Student: Which surface of the target does the binder cover?

Tutor: Mostly a helix and a neighbouring strand, with some loops around them. The target is a surface-adhesin protein E-like domain-containing protein from Pasteurellaceae, and the minibinder lays two helices against it. Structures and binding outcomes here all come from prediction, with nothing measured.

Student: Here are the sequences.

Target: MKKVFLSCAMILALNACTSQHSQMVDLVTPKEPAEGFVQVLAEKDYYIDSASIWIDNQSPEVINFDMVTNLSKGQLGFKDHPNEIGKSIRSHKNVNCKTNTYSRTGEMVYSRFWGEGVELKRHRQLYKTTDIIEGSSLDTVAKVMCANFYRPQAPK

Starting binder: SLEEIYRRKSKENTILTLIVARKNGMSHKVTVNLAKKLRAALDKAMYEMSKTDSPEEREAILAKNEKEKKKIVAQAIKASKEEKKRLAAAQ

Predicted complex (target, then binder):
């Protein structure tokens, strides 16, 4: 009776194990920032992509930019891209210079470092506006962005 | 166009500010002040370029701005060192 139960359970466990999903692969992340990338957290491969910075002239207080994380654990198992490795995450973000708030509107996995190559997955994010904590690294980034890009318009 | 130059130079100033701040361990206050001074110098260059259509004159104005940015960065690094000395003495 015990041996029959073990055999059935082992067969079922093997079938579940053969239903493979994403695994991780160790990667060596780049030592030097790619051109136009600036590291914002010393302990992480977390960068601003300066080429991604843009302002809508209709909303000059809102500075849009991408942040990129290079992955030391490459992602696998993308259904539409079975031979690709997820090497970086690109996050679409903005800061509002009038309200001192921040939001994240998109997050994508890419097949190359630096948020480049094929977009392998898009993670839906609930739009969320968050107060920027004074003195944080994000606050410094936001204030630098605002000092360099925010051009207040004259009252109409 | 001047708008394209301004956008490009604003991106360069953002990169420069963040790189210099990280390399020198600058405080939030010193970092933001560096960004503001670089912006003021760029706005001055943009104003000067708005007074001429000459590509040679605009190139000279941009070269002058690059020299001024180097002075602004050097002053910010000095200000960062002085701030660190003051804070250490207060402990």
């Amino acid at each position: 009776m015990k041996k029959v139960f073990l055999s059935c359970a082992m067969i079922l466990a093997l079938n579940a194990c053969t239903s493979q999903h994403s695994q991780m692969v160790d990667l060596v992340t780049p030592k030097e920032p790619a051109e136009g990338f600036v590291q914002v957290l010393a302990e992480k491969d977390y960068y601003i992509d300066s080429a991604s910075i843009w302002i809508d002239n209709q909303s000059p207080e809102v500075i849009n930019f991408d942040m990129v994380t290079n992955l030391s654990k490459g992602q696998l198992g993308f259904k539409d891209h079975p031979n690709e490795i997820g090497k970086s995450i690109r996050s679409h973000k903005n800061v509002n210079c009038k309200t001192n708030t921040y939001s994240r509107t998109g997050e994508m996995v890419y097949s190359r470092f630096w948020g480049e190559g094929v977009e392998l997955k898009r993670h839906r994010q609930l739009y969320k506006t968050t107060d920027i904590i004074e003195g944080s690294s994000l606050d410094t980034v936001a204030k630098v962005m605002c000092a360099n890009f925010y051009r207040p318009q004259a009252p109409k | 166009s001047l708008e394209e130059i301004y956008r490009r130079k604003s991106k360069e100033n953002t990169i420069l500010t963040l790189i210099v701040a990280r390399k020198n361990g600058m405080s939030h206050k010193v970092t933001v002040n560096l960004a503001k001074k670089l912006r003021a110098a760029l706005d001055k260059a943009m104003y000067e370029m708005s007074k001429t259509d000459s590509p040679e004159e605009r190139e000279a104005i941009l070269a002058k701005n690059e020299k001024e940015k180097k002075k602004i960065v050097a002053q910010a690094i000095k200000a960062s060192k002085e701030e660190k000395k003051r804070l250490a003495a207060a402990q």

What touches what?

Tutor: The binder's first helix runs across the target's Phe149, Ile53, Val144 and Val38 to Gln39. Its second follows the target's helix from Asp139 to the loop at Arg151. Each mutant is built on the running best and compared with it, beginning with this design.

Student: What does Arg22 to Lys do in the binder's first helix?

Tutor: It scores below the starting design. Lysine keeps arginine's positive charge, hydrogen bond and packing with the target's Gln39, and the binder's Thr14 even gains contact with the target's Val144. The contacts don't explain the drop.

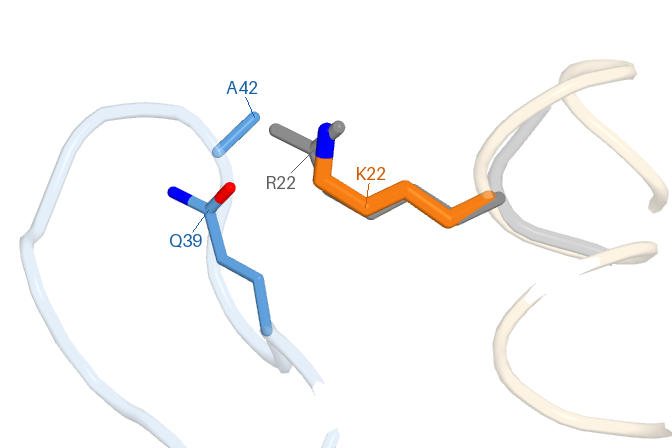
Binder Arg22 to Lys beside the target's Gln39 and Ala42, with the old side chain gray, the new one orange and target residues blue. Only one of the repeated predictions is pictured each time, with dashes for its possible hydrogen bonds; the text goes by what most predictions agree on, which may be fewer bonds.

Student: And Glu3 to Arg with Asn13 to Tyr?

Tutor: Computed binding goes down sharply, and the binder can no longer be placed reliably. In the first helix, Glu3 has no steady partner and Asn13 only grazes the target's Asn148. The reversed charge or the bulky ring could be responsible.

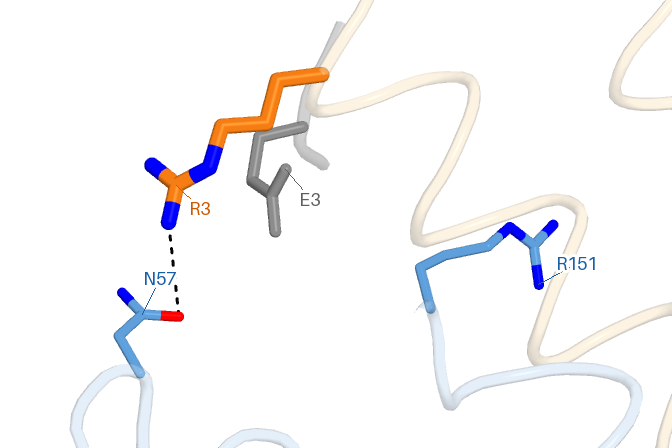
Binder Glu3 to Arg, with the target's Asn57 and Arg151.

Student: What about Lys11 to Tyr with Ile15 to Leu?

Tutor: The modelled interface deteriorates badly, leaving no trustworthy pose. Lys11 hydrogen-bonds to the backbone of the target's Ile53 and lies against Ile53 and Phe149, while Ile15 touches the target's Ser50. A rigid ring may not fit where flexible lysine does, but leucine could also be at fault.

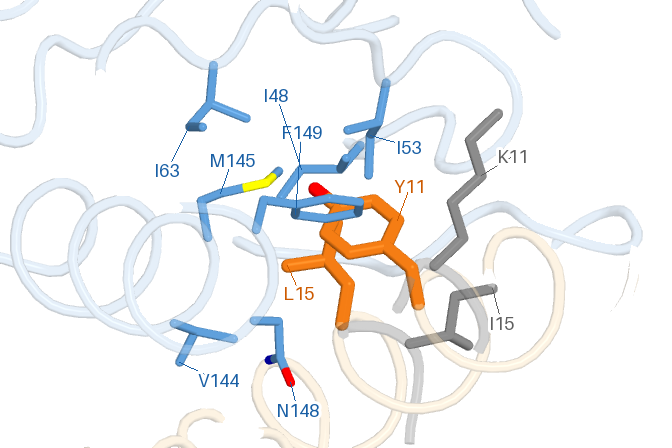
Binder Lys11 to Tyr and Ile15 to Leu, laid onto the earlier pose near the target's Ile48, Ile53 and Phe149.

Student: How does Thr17 to Glu with Arg39 to Lys fare?

Tutor: It scores far below the running best, with the binder's position uncertain. Thr17 rests on the target's Val144, a poor neighbour for a charge. Arg39, in the second helix, hydrogen-bonds to the backbone of the target's Ala147 and Tyr150, and shorter lysine may not span both. Either explanation is plausible.

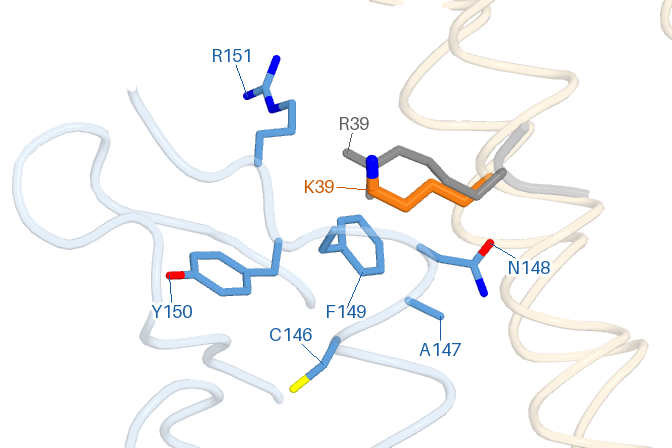
Binder Arg39 to Lys, laid onto the earlier pose by the target's Ala147, Tyr150 and Arg151.

Student: Suppose Ala35 goes to Asn and Arg39 to His?

Tutor: The modelled interaction gets much weaker, and no dependable pose emerges. Ala35, also in the second helix, sits against the target's Val144, where a larger polar group may be unwelcome. Histidine also lacks arginine's reach toward the target's backbone.

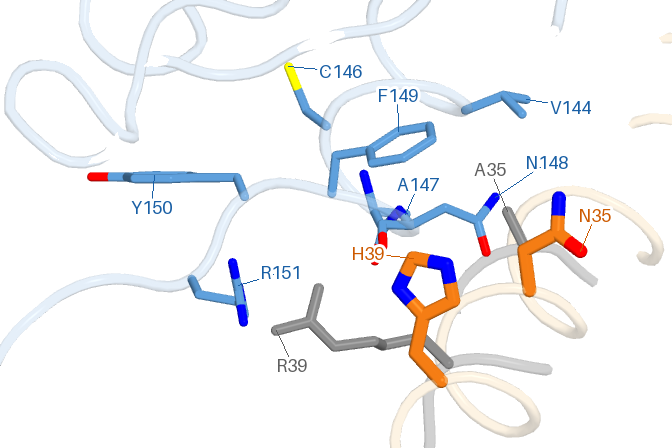
Binder Ala35 to Asn and Arg39 to His, laid onto the earlier pose near the target's Val144, Ala147 and Tyr150.

Student: What happens with Ser10 to Ile and Arg22 to Tyr?

Tutor: Computed binding goes down. Ile10 touches the target's Asn148 and Phe149 but cannot make serine's hydrogen bond to the Asn148 backbone. Tyr22 keeps the bond to Gln39 and adds contact with the target's Ala42. Meanwhile the binder's Arg39 trades its backbone bond to Tyr150 for one to Asn148 and stops packing against Ala147, so the cost may lie partly away from the mutations.

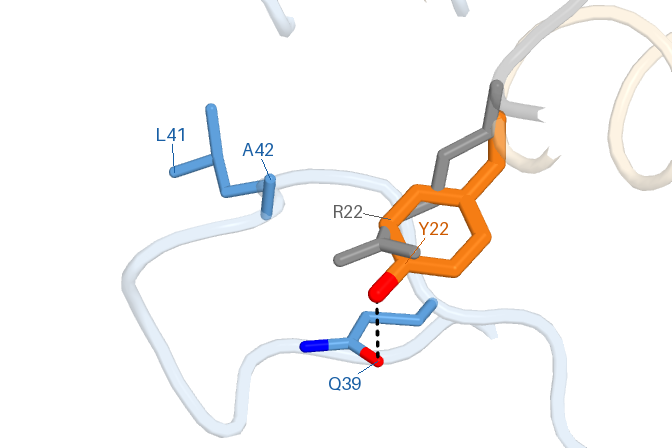
Binder Arg22 to Tyr, with the target's Gln39, Leu41 and Ala42.

Student: And Thr14 to Asn alone?

Tutor: The modelled interface deteriorates greatly, and the pose becomes unreliable. Thr14, in the first helix, lies against the target's Met145 and Phe149. Asparagine replaces its methyl and hydroxyl with a polar amide, which probably suits those oily neighbours poorly.

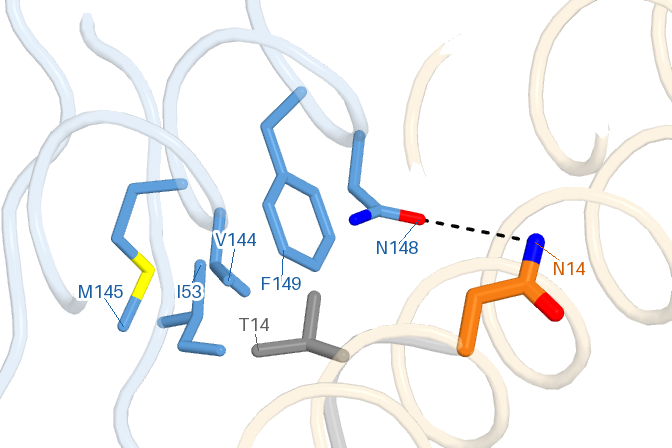
Binder Thr14 to Asn among the target's Ile53, Met145, Asn148 and Phe149.

Student: What does Ile15 to Met give?

Tutor: The modelled interface improves, and this becomes the running best. Isoleucine touches only the target's Ser50, whereas methionine also reaches Gly36 and Val38. Its longer, unbranched chain seems able to settle along the surface.

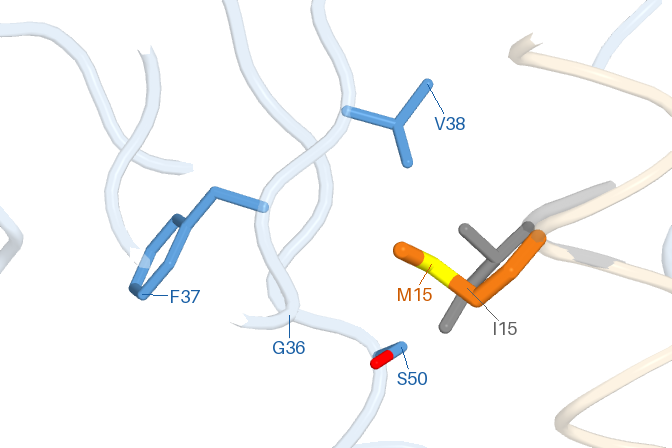
Binder Ile15 to Met, with the target's Gly36, Phe37, Val38 and Ser50.

Student: With Met15 in place, what about Ile19 to Arg and Glu56 to Lys?

Tutor: Computed binding is essentially unchanged, so neither is kept. Ile19 packs against the target's Val38, which arginine only brushes. Position 56, in the binder's third helix, has no steady partner either way. The binder's Thr14 gains a hydrogen bond to the target's Asn148 while Met15 loses Gly36, and these may offset each other.

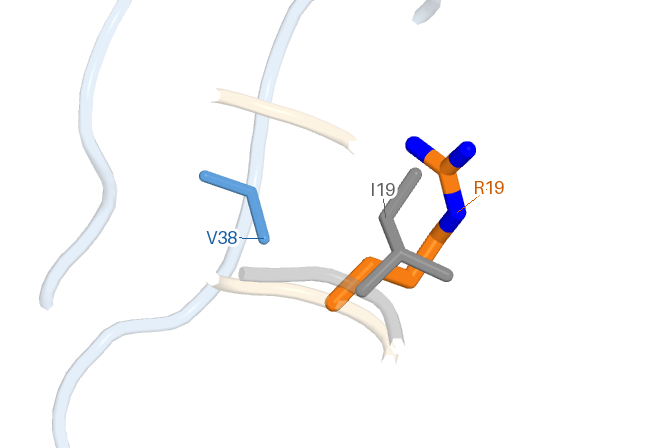
Binder Ile19 to Arg beside the target's Val38.

Student: And Thr17 to Val with Arg39 to Met?

Tutor: That mutant scores far below the running best and has no convincing placement. Valine resembles threonine in shape and might be expected to suit the target's Val144. Methionine cannot donate arginine's hydrogen bonds to Ala147 and Tyr150, making it the likelier cause, though the pair leaves that open.

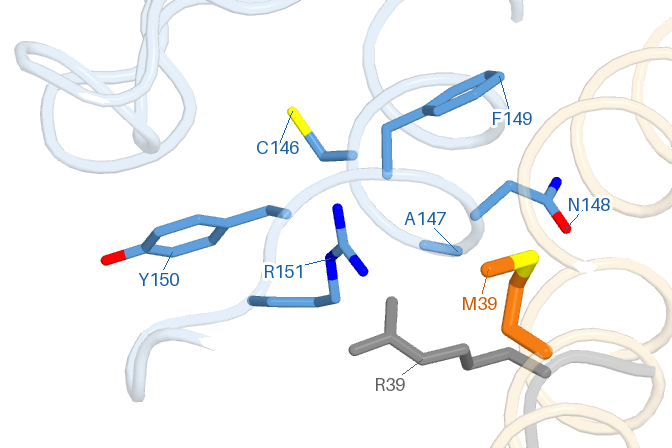
Binder Arg39 to Met, laid onto the earlier pose by the target's Ala147, Tyr150 and Arg151.

Student: How about Arg7 to Gln with Val32 to Ala?

Tutor: Computed binding falls steeply, with no reliable pose. Arg7, in the first helix, only skims the target's Phe149, while Val32, in the second, leans on the target's Lys143. Alanine might leave a gap against that lysine's hydrocarbon stem, but the effects cannot be separated.

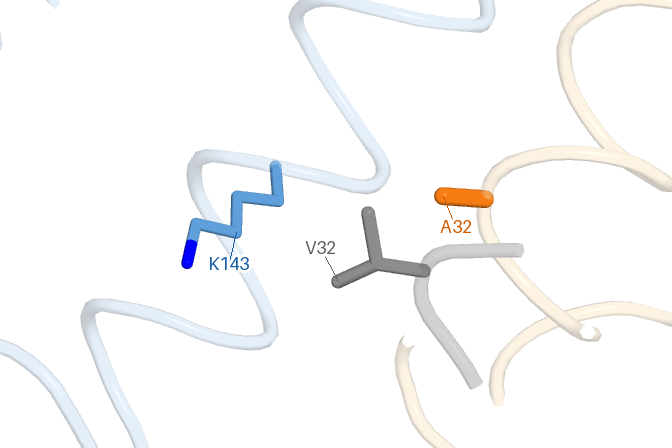
Binder Val32 to Ala beside the target's Lys143.

Student: What comes of Met15 to Leu with Thr17 to Ile?

Tutor: The modelled interaction weakens greatly, and the binder's placement is in doubt. Leucine may lack methionine's reach across the target's Gly36, Val38 and Ser50, and isoleucine may crowd Val144. Both mutants containing Leu15 fare badly, but each carries another mutation.

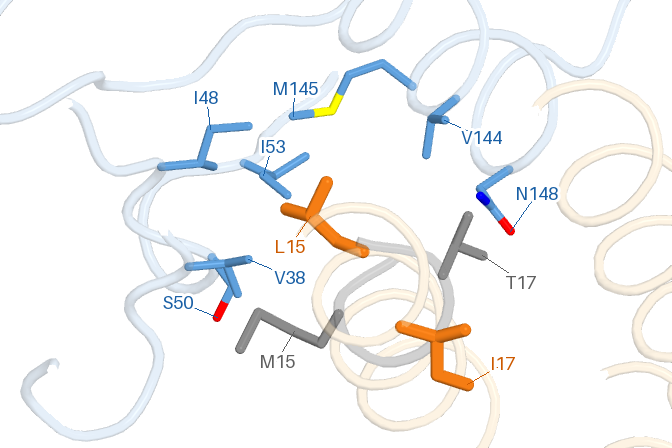
Binder Met15 to Leu and Thr17 to Ile, laid onto the earlier pose near the target's Val38, Ser50 and Val144.

Student: What does Arg22 to Lys do now that Met15 is present?

Tutor: It scores far below the running best, a larger drop than before, and this time the pose is uncertain. Arginine's broad guanidinium group may hold the target's Gln39 more securely than lysine's amine, although the earlier contacts show no such difference.

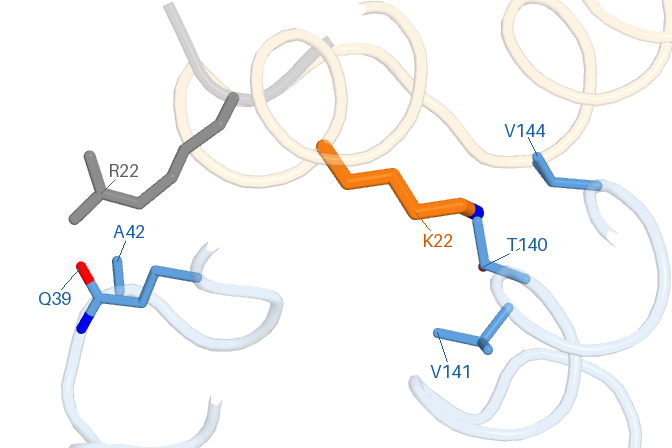
Binder Arg22 to Lys, laid onto the earlier pose near the target's Gln39, Ala42 and Thr140.

Student: And Arg7 to Phe with Ile19 to Arg?

Tutor: Computed binding goes up, and both mutations join the running best. Where Arg7 hardly meets the target's Phe149, the new ring packs against it and Ile53. Arg19 again only brushes Val38. The binder's Thr14 gains its bond to Asn148, while its Glu3 loses a salt bridge that the Met15 design makes with the target's Arg151. Since Arg19 brings no gain in its earlier pairing, Phe7 is the likelier contributor.

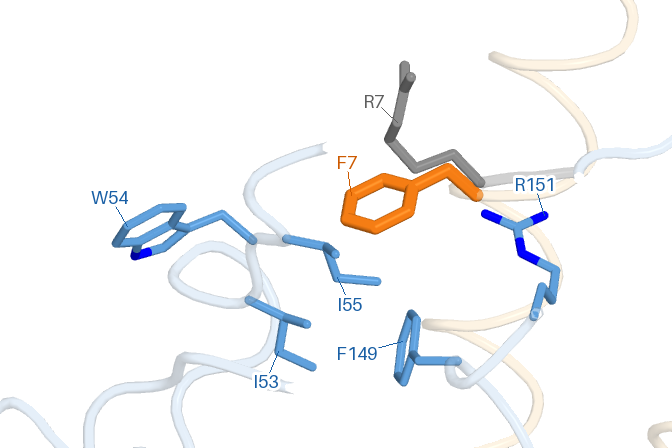
Binder Arg7 to Phe, with the target's Ile53, Ile55, Phe149 and Arg151.

Student: What about Phe7 to Tyr with Leu18 to Val?

Tutor: The modelled interface deteriorates markedly. Tyr7 keeps the target's Phe149 but exchanges packing on Ile53 for a hydrogen bond to its backbone. Leu18, in the first helix, bridges the target's Val38 and Val144, whereas shorter valine reaches only Val38. Both positions lose hydrophobic contact, which the new bond apparently cannot repay.

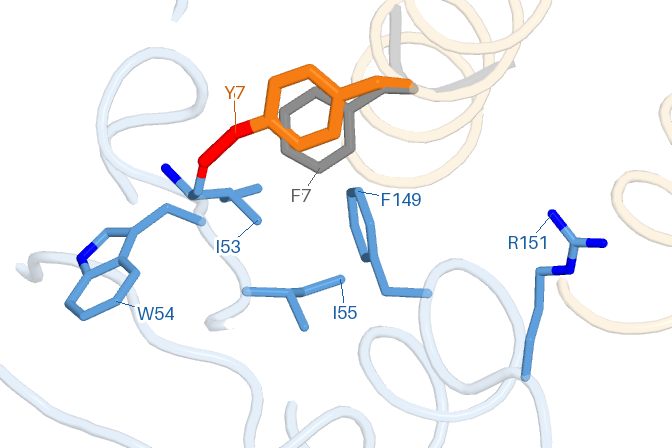
Binder Phe7 to Tyr, with the target's Ile53, Trp54, Ile55 and Phe149.

Student: And Ala35 to His with Arg39 to Asn?

Tutor: Predicted binding drops a long way, and no credible pose remains. Histidine is probably bulky for alanine's place against the target's Val144, and asparagine short for arginine's backbone bonds to Ala147 and Tyr150. Either could account for it.

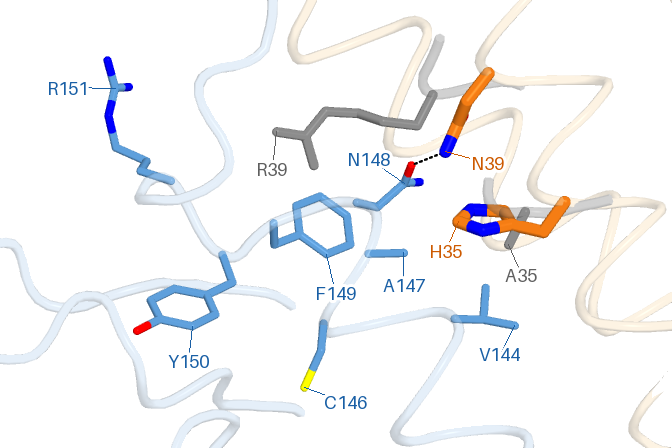
Binder Ala35 to His and Arg39 to Asn, near the target's Val144, Ala147 and Tyr150.

Student: How does Thr14 to Phe with Lys36 to Tyr turn out?

Tutor: The modelled interaction gets stronger, and both are carried forward. Phe14 gives up threonine's hydrogen bond to the target's Asn148 but keeps Met145 and Phe149, and also packs against Val38, Ile48, Ile53, Val144 and Asn148. It appears to fill a hydrophobic pocket, consistent with polar asparagine faring badly there. In the second helix, Tyr36 rests on the target's Ala147, which lysine scarcely reaches. The binder's Arg19 also gains a backbone bond to the target's Phe37, and its His28 meets Gly135. Phe14 looks important, but no mutant isolates it.

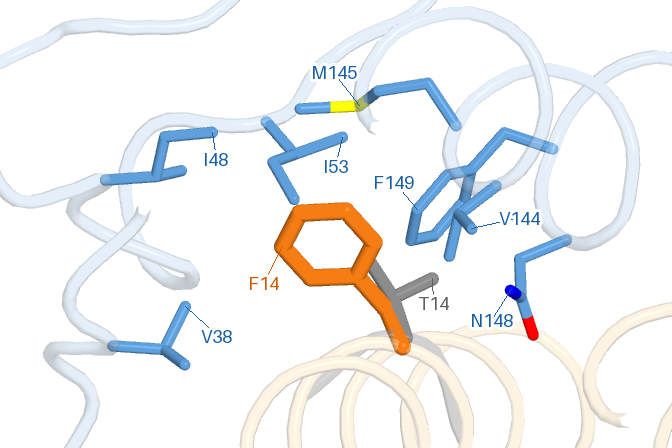
Binder Thr14 to Phe among the target's Val38, Ile48, Ile53, Val144, Met145 and Phe149.

Student: And Ser10 to Ala with Tyr36 to Glu?

Tutor: Computed binding stays about level, so the running best stands. Ala10 still touches the target's Asn148 and Phe149 without serine's hydrogen bond, and Glu36 only grazes Ala147. Elsewhere the binder's Glu3 regains its salt bridge to Arg151, while its Tyr6 and Lys11 bond to the backbone of Asn148 and Ser50, respectively. Those gains may compensate, or Ser10's bond and Tyr36's ring may matter little.

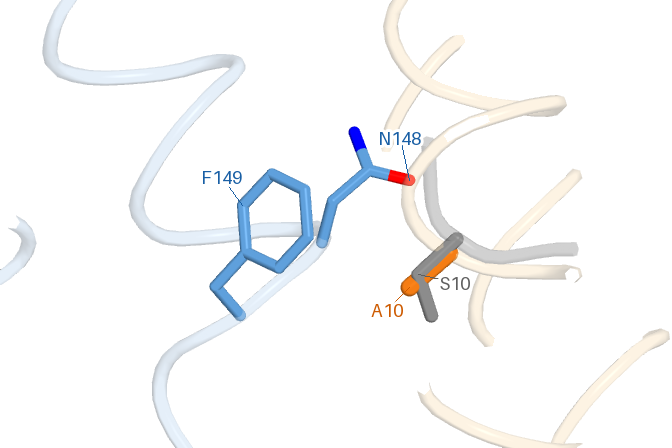
Binder Ser10 to Ala beside the target's Asn148 and Phe149.

Student: Which design is best overall?

Tutor: The one combining Arg7 to Phe, Thr14 to Phe, Ile15 to Met, Ile19 to Arg and Lys36 to Tyr. It scores far above the start, with a confidently predicted interface.

Final binder: SLEEIYFRKSKENFMLTLRVARKNGMSHKVTVNLAYKLRAALDKAMYEMSKTDSPEEREAILAKNEKEKKKIVAQAIKASKEEKKRLAAAQ

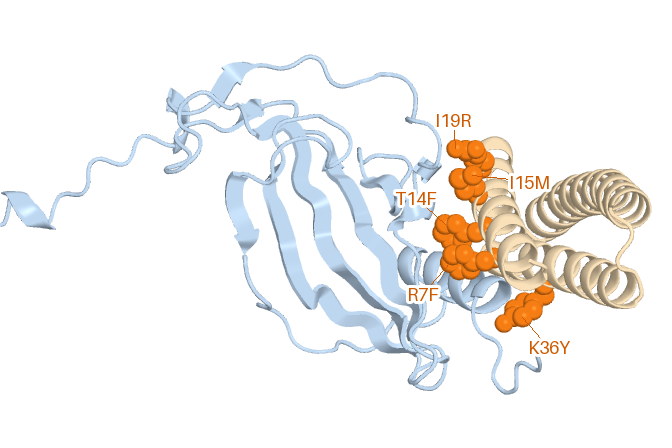
The final complex, with the target pale blue, the binder pale orange and side chains that differ from the start as orange spheres.

Student: So what does this target want from a binder?

Tutor: The predictions favor hydrophobic coverage from the first helix: Phe14 in the pocket between the target's strands and helix, Phe7 against Ile53, Ile55 and Phe149, flexible Met15 over Gly36 and Val38, and Leu18 bridging Val38 and Val144.

Around that core, they favor Arg22 at the target's Gln39 and Arg39 at the backbone of Ala147 and Tyr150. They also support keeping the binder's Lys11, compact Thr17 and Ala35, and Val32. Apart from Arg22, those retained residues are only ever replaced in pairs, so that advice is less certain. Binder positions 10, 19 and 36 appear more tolerant.

The things to avoid, by these predictions, are a polar amide at binder position 14, lysine at 22, and probably leucine at 15, shorter side chains at 18 or 39, and trading hydrophobic packing for a hydrogen bond at 7.